Q: The target is an Lrp family DNA-binding transcriptional regulator from Eubacteriales, possibly just one domain of it: MIDDLELLRLIENNARLSSEEIAVMLGTTAADVEAEIKRLKDENIILGYNTIINWEKKAPDNCIGMIEVRITPVKNKGYDHIAQILSKYDKVTACYLMSGGFDLMIIYEDRTLRDIATFVTEKIATMEGVLSTTTHFILKKYKANGIIYDNPNSDDRQAIIL

The starting minibinder is: GKKKLSKKEKKEVEKMMEKAADAALEYIEENGSKGISKEEIEEILEEFLDEAYRLLEKGDLTLEDVVVLFLSDLGFSASEIEKILDMLFQ

Predicted complex (target, then binder):
Amino acid sequence: MIDDLELLRLIENNARLSSEEIAVMLGTTAADVEAEIKRLKDENIILGYNTIINWEKKAPDNCIGMIEVRITPVKNKGYDHIAQILSKYDKVTACYLMSGGFDLMIIYEDRTLRDIATFVTEKIATMEGVLSTTTHFILKKYKANGIIYDNPNSDDRQAIIL
Amino acid sequence: GKKKLSKKEKKEVEKMMEKAADAALEYIEENGSKGISKEEIEEILEEFLDEAYRLLEKGDLTLEDVVVLFLSDLGFSASEIEKILDMLFQ
Repeated sequence: MIDDLELLRLIENNARLSSEEIAVMLGTTAADVEAEIKRLKDENIILGYNTIINWEKKAPDNCIGMIEVRITPVKNKGYDHIAQILSKYDKVTACYLMSGGFDLMIIYEDRTLRDIATFVTEKIATMEGVLSTTTHFILKKYKANGIIYDNPNSDDRQAIIL
Repeated sequence: GKKKLSKKEKKEVEKMMEKAADAALEYIEENGSKGISKEEIEEILEEFLDEAYRLLEKGDLTLEDVVVLFLSDLGFSASEIEKILDMLFQ
């Protein structure tokens, strides 16, 4: 019997592990691992795999904005409708329902800061039900999705500071 | 909400944008040319001011964010903008 939490933690840390490697780590067979992964995908527990790329180093025309969205209170949870519409934009890479002073947090990525501002003014602020927006330009990404992007100790000479 | 800027508020915006242009020029002097001249920066600033007022009146961007957008239009990277903001506000 495979421990699903342990399997998920292994895959979360390294999605490129083979079924054979996972089987050794869990003390089971590759066939059992493959069957369990398929079951977890069928149940929408494993949603997909992604590669984390430091685009700032490869193509510096990758800009990120965080947009606060405030929505008119409505009986039928108007934020769900707006969130579904906004989530369909490929360049919207995150959409969260928030506690506190605004309703949705949107992460939007584009080539320039002007493109981000234009998307907000033309696509978000014009939507029925949107009361206001506040846009924050992300100037530097230190860490995201558990990955450190700008590590000051990562130069080629590597100073040992512990 | 949305609010039209007063004449006094527009003068304050103009003053801040001029300081931003000066900081950009100082940055270029210290760190090398971006391929943009002082005259080009001043021309872009003049064209940008009406948009700066509109952006602020919409309430989406703060004045600092409008400065960031202006510096981006001049061709500065996010890292360079961070340094120019330090010069401007320190």

A: Every structure and outcome here is computed, with effects inferred by comparing predicted interfaces, and nothing is measured.

Q: The binder's loop residue L61 rests against the target's T135 and F137. True or false: relative to the starting template, L61I is predicted to favor binding.

A: False; it is predicted to disfavor binding strongly, and the mutant has no reliable placement on the target. Isoleucine branches closer to the backbone than leucine, which may fit poorly against this target strand.

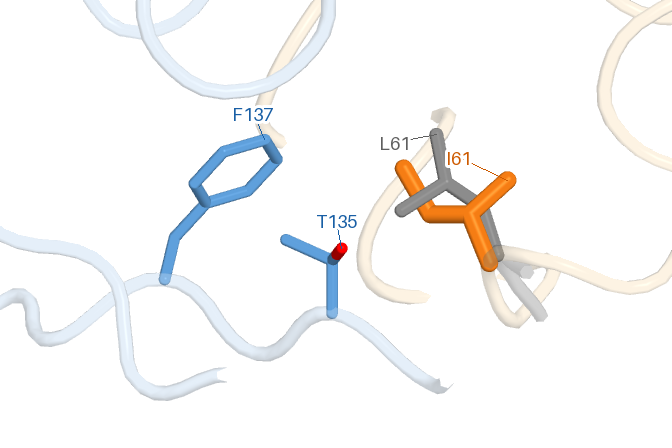
L61I beside the target's T135 and F137, with the old side chain gray, the new one orange and target residues blue. Here and below, any dashes link polar atoms that lie close in one sampled model; some don't hold up in repeat predictions, and the text doesn't count them.

Q: L69, in the binder's third helix, contacts the target's L113 and R114. Does L69Y leave predicted binding intact?

A: No, it impairs it, and the docking becomes uncertain. Tyrosine's rigid ring and polar hydroxyl may be hard to accommodate against the target helix.

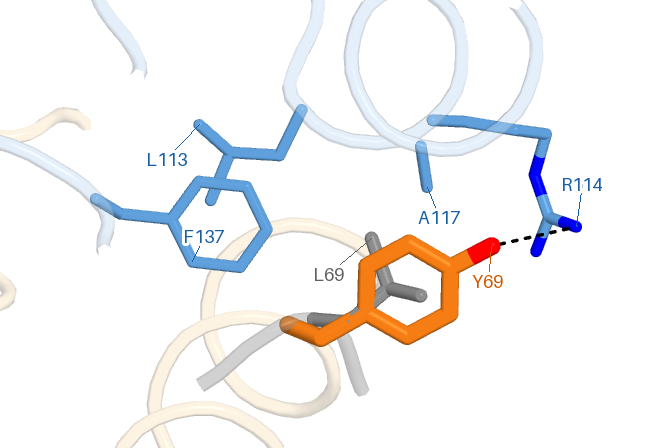
L69Y with the target's L113, R114, A117 and F137.

Q: A78, in the binder's fourth helix, touches the target's L139. Would A78P hurt the binder's modelled grip?

A: No, it would improve it, so this mutant becomes the template. Proline reaches the target's C63 as well as L139, while the binder's L69 picks up target F137 and its E82 picks up L139. Proline is often tolerated at the start of a helix, and its compact ring probably fills this spot better than alanine.

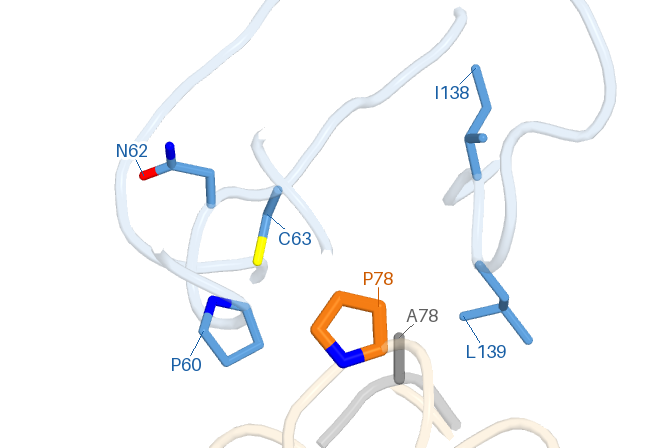
A78P with the target's P60, N62, C63, I138 and L139.

Q: With P78 sitting against the target's C63 and L139, might P78W be expected to bind more poorly?

A: Yes, poorer binding is expected, so proline stays. Tryptophan keeps both contacts, reaches target L113 and hydrogen-bonds to the backbone of target N62. However, the binder's I81 and E82 lose hold of L139, suggesting that the large ring props the helix away.

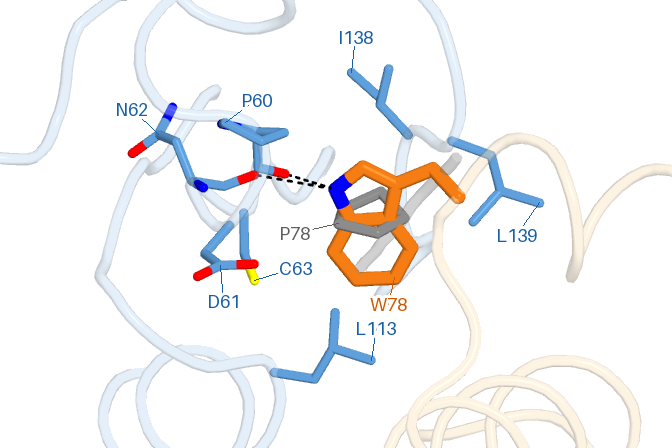
P78W with the target's P60, D61, N62, C63, L113, I138 and L139.

Q: The binder's E51 and D73 form salt bridges with target R114, L69 meets L113, R114 and F137, and S77 grazes the target's P60 and D61. Does E51K+L69I+D73E+S77D weaken the predicted interaction?

A: Yes, severely, leaving no dependable complex, and the template stands. Lysine near the target's arginine and aspartate near its D61 could each bring repulsion, but no edit can be singled out.

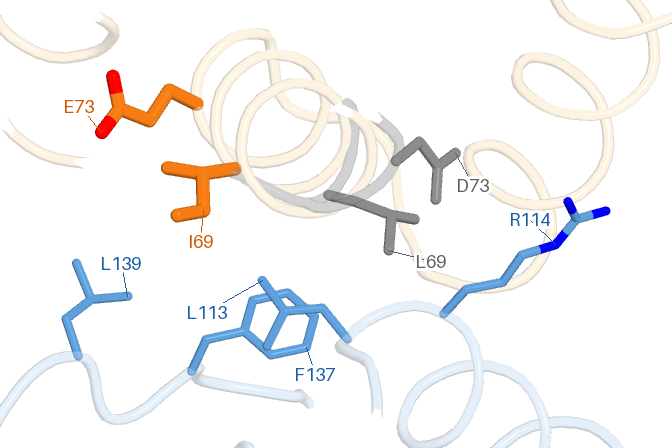
L69I and D73E with the target's L113, R114, F137 and L139.

Q: The binder's D60 hydrogen-bonds along the target's T133 to T135, and F48 brushes target R114, which L69 and D73 also engage. True or false: F48Y+D60Y+L69G+D73S would favor binding in the prediction.

A: False; it would greatly disfavor it, and no trustworthy arrangement emerges. The mutant gives up a nonpolar anchor, a salt bridge and the aspartate's hydrogen bonds together, and any of these losses could matter.

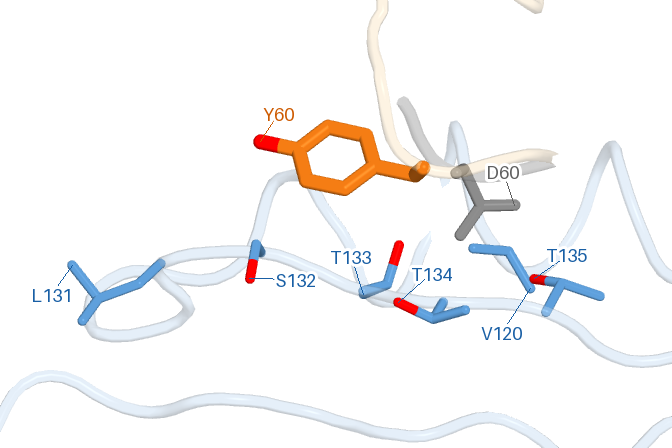
D60Y laid onto the template's pose, near the target's V120 and L131 to T135.

Q: Binder E51 pairs with target R114, G59 skims T133, D60 bonds to the T133 to T135 strand, and P78 touches C63 and L139. Does E51M+G59N+D60E+P78L leave computed binding intact?

A: Yes, essentially untouched, so the template is unchanged. M51 lies against R114 without a salt bridge, and N59 makes a backbone hydrogen bond to target T134. E60 keeps the backbone pairing with T135 and hydrogen-bonds to target T121. L78 shifts to target L113, while the binder's I81 and E82 leave L139. Gains and losses may cancel.

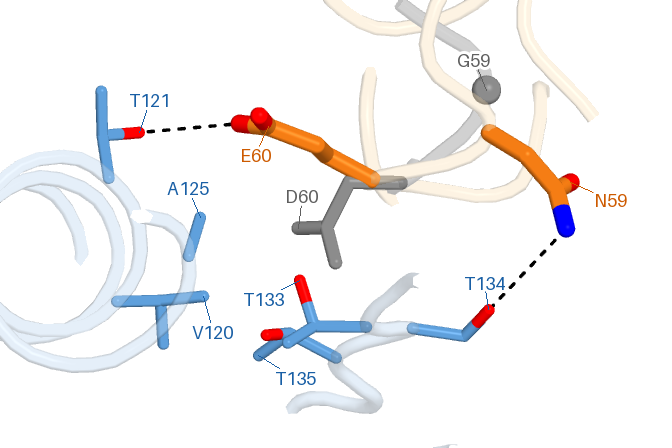
D60E and G59N with the target's V120, T121, A125 and T133 to T135.

Q: Besides D60 on that strand and P78 on target C63 and L139, the binder has L61 on T135 and F137, and V68 on F137. Would D60A+L61M+V68A+P78A hurt its predicted grip?

A: Yes, it would weaken binding greatly, with no credible docking, so nothing carries forward. Reverting to A78 undoes an earlier gain and A60 lacks a polar side chain, though the individual effects cannot be separated.

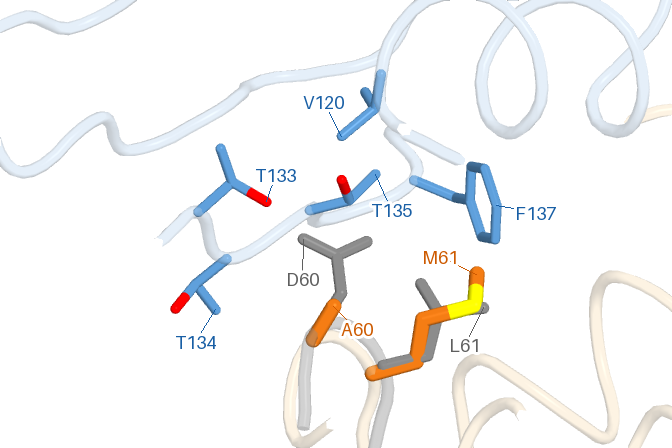
D60A and L61M laid onto the template's pose, near the target's V120, T133 to T135 and F137.

Q: Binder D65 contacts target F137 and I81 contacts L139, while G59 lightly touches T133, and S77 the target's P60 and D61. Might G59L+D65F+S77Y+I81W be expected to bind more poorly?

A: Yes, far poorer binding is expected, and the mutant finds no convincing position. Every edit adds bulk, so crowding is plausible, though where is unclear.

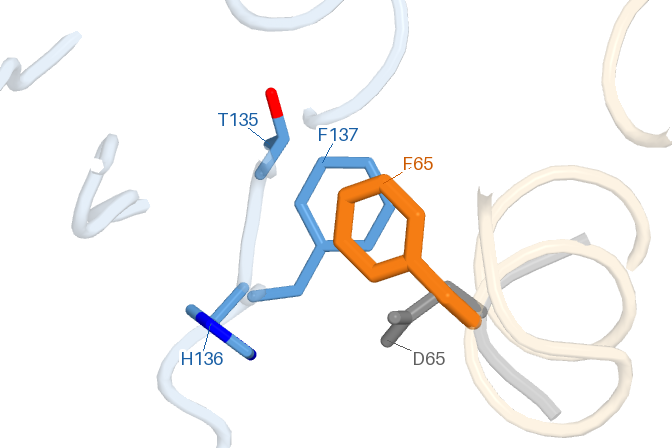
D65F laid onto the template's pose, near the target's T135, H136 and F137.

Q: Back at binder L61, against the target's T135 and F137, does L61M alone weaken the modelled interaction?

A: No, the interaction tightens, making this the template. Methionine keeps both contacts, and the binder's G59 and D65 gain hydrogen bonds involving the backbone, with target T134 and F137 respectively. D60 lets go of T133 and T134. An unbranched, flexible chain may let the loop settle along the strand in a way that leucine and especially isoleucine do not.

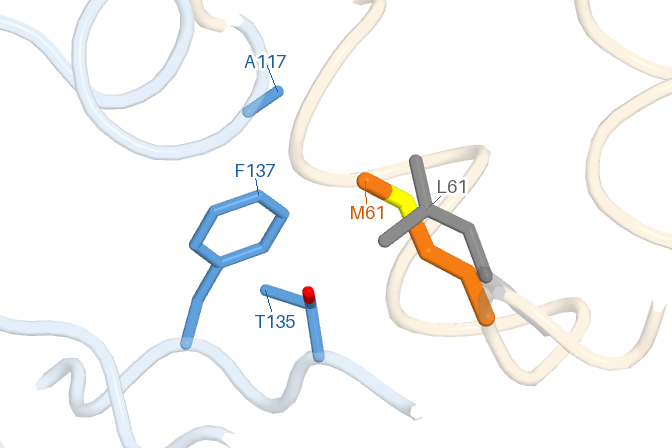
L61M with the target's A117, T135 and F137.

Q: Binder D60 now pairs with target T135 through the backbone. V68 touches F137, S72 touches L113, and L69 spans both of those plus R114 and A117. True or false: D60N+V68M+L69Q+S72M is predicted to favor binding.

A: False; it is predicted to disfavor binding heavily, with no reliable complex, and the template holds. Polar glutamine on a largely nonpolar patch is one suspect, and crowding by the methionines is another.

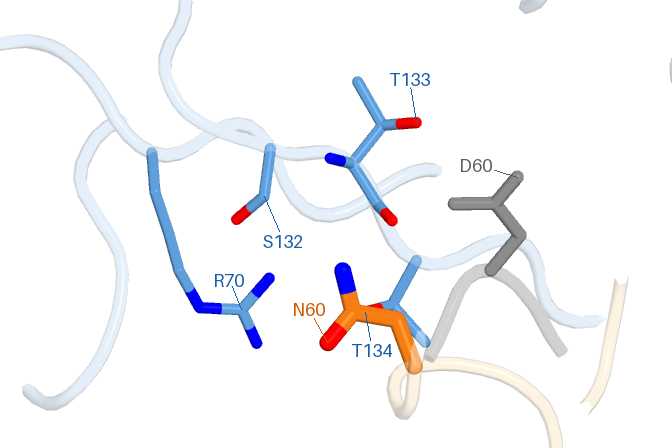
D60N laid onto the template's pose, near the target's R70, S132, T133 and T134.

Q: The binder's E18, T62 and V67 have no lasting contact with the target, while V68 leans on its F137. Does E18K+T62D+V67I+V68A leave predicted binding intact?

A: Yes, and it improves it, so all four edits join the template. K18, D62 and I67 still make no steady contact, and A68 only grazes target L113 and F137. The binder's S72 gains a hydrogen bond to the L113 backbone, and E82 regains L139. Alanine may allow a closer approach, or the other edits may steady the fold; the credit cannot be assigned.

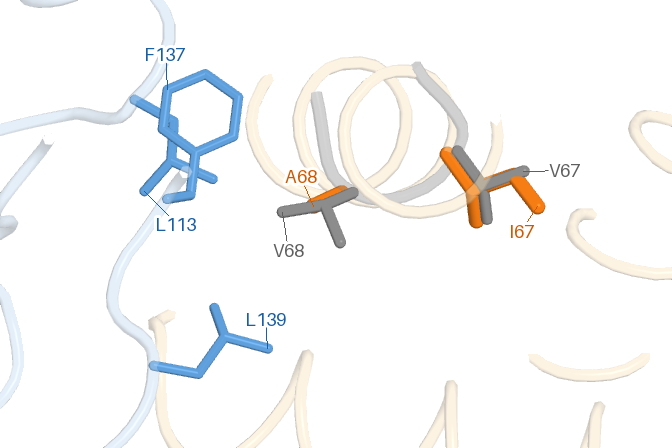
V68A and V67I with the target's L113, F137 and L139.

Q: E82, in the binder's fourth helix, lies against target L139. Would E82D hurt the computed grip?

A: Yes, it would weaken binding sharply and leave the docking in doubt, so glutamate stays. Aspartate offers less carbon chain to the leucine and suits helices less well, although this small contact hardly explains so large a drop.

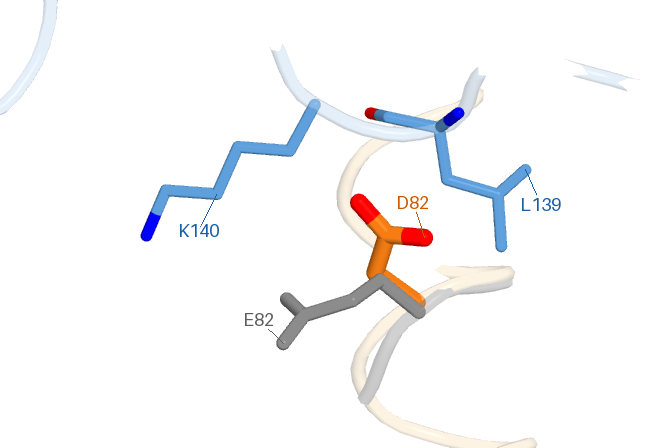
E82D laid onto the template's pose, near the target's L139 and K140.

Q: Binder D60 shares a backbone hydrogen bond with target T135. Might D60Q be expected to bind more poorly?

A: No; binding should be similar, and the template keeps D60. Glutamine preserves that bond, suggesting that the backbone matters more than the charge in this template.

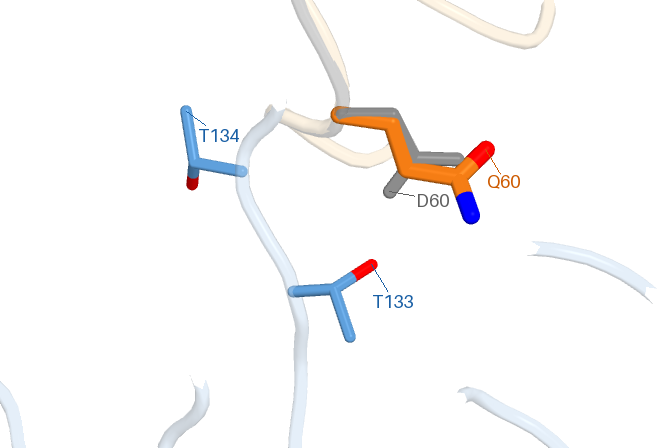
D60Q with the target's T133 and T134.

Q: The binder's loop residue S77 just brushes the target's P60 and D61. Does S77N weaken the predicted interaction?

A: No, it is essentially unaffected, and S77 stays. Asparagine sits more fully against both residues, and binder P78 also reaches target D61, but extra contact with this loop apparently adds little.

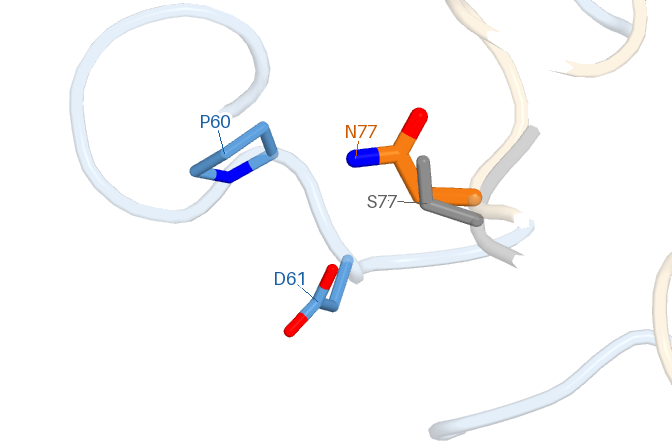
S77N with the target's P60 and D61.

Q: Which design is best overall?

A: The template carrying E18K+L61M+T62D+V67I+V68A+A78P, predicted to bind far better than the start, with a confidently modelled interface: GKKKLSKKEKKEVEKMMKKAADAALEYIEENGSKGISKEEIEEILEEFLDEAYRLLEKGDMDLEDVIALFLSDLGFSPSEIEKILDMLFQ

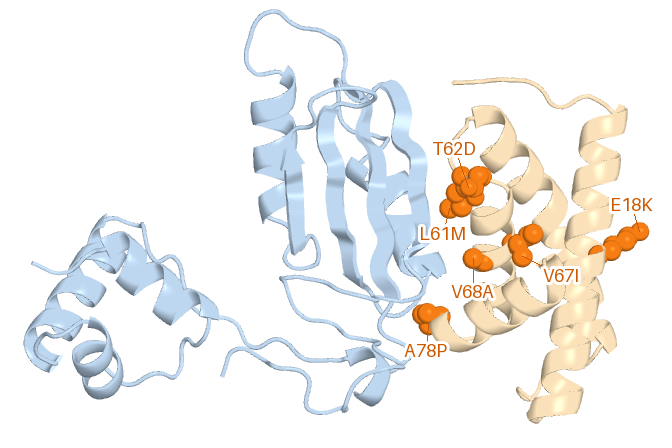
The final complex, with the target pale blue, the binder pale orange and side chains that differ from the start as orange spheres.

Q: What does this target want from a binder?

A: The predictions favor nonpolar side chains that fit closely around the target's L113, F137 and L139: flexible methionine at binder position 61, leucine at 69 and compact proline at 78, supported by I81 and a full-length glutamate at 82. Alanine at 68 belongs to the best design, though its own effect is not isolated.

Hydrogen bonds complete the modelled interface, with binder G59, D60 and D65 running along the target's T134 to F137 strand and S72 meeting the L113 backbone. The binder's acidic E51 and D73 pair with target R114, although one mutant loses the E51 bridge with no net cost. Position 60 accepts glutamine, and 77 accepts asparagine.

The predictions argue against isoleucine at 61, large aromatic rings at 69 or 78, aspartate at 82, and adding bulk at several interface positions at once.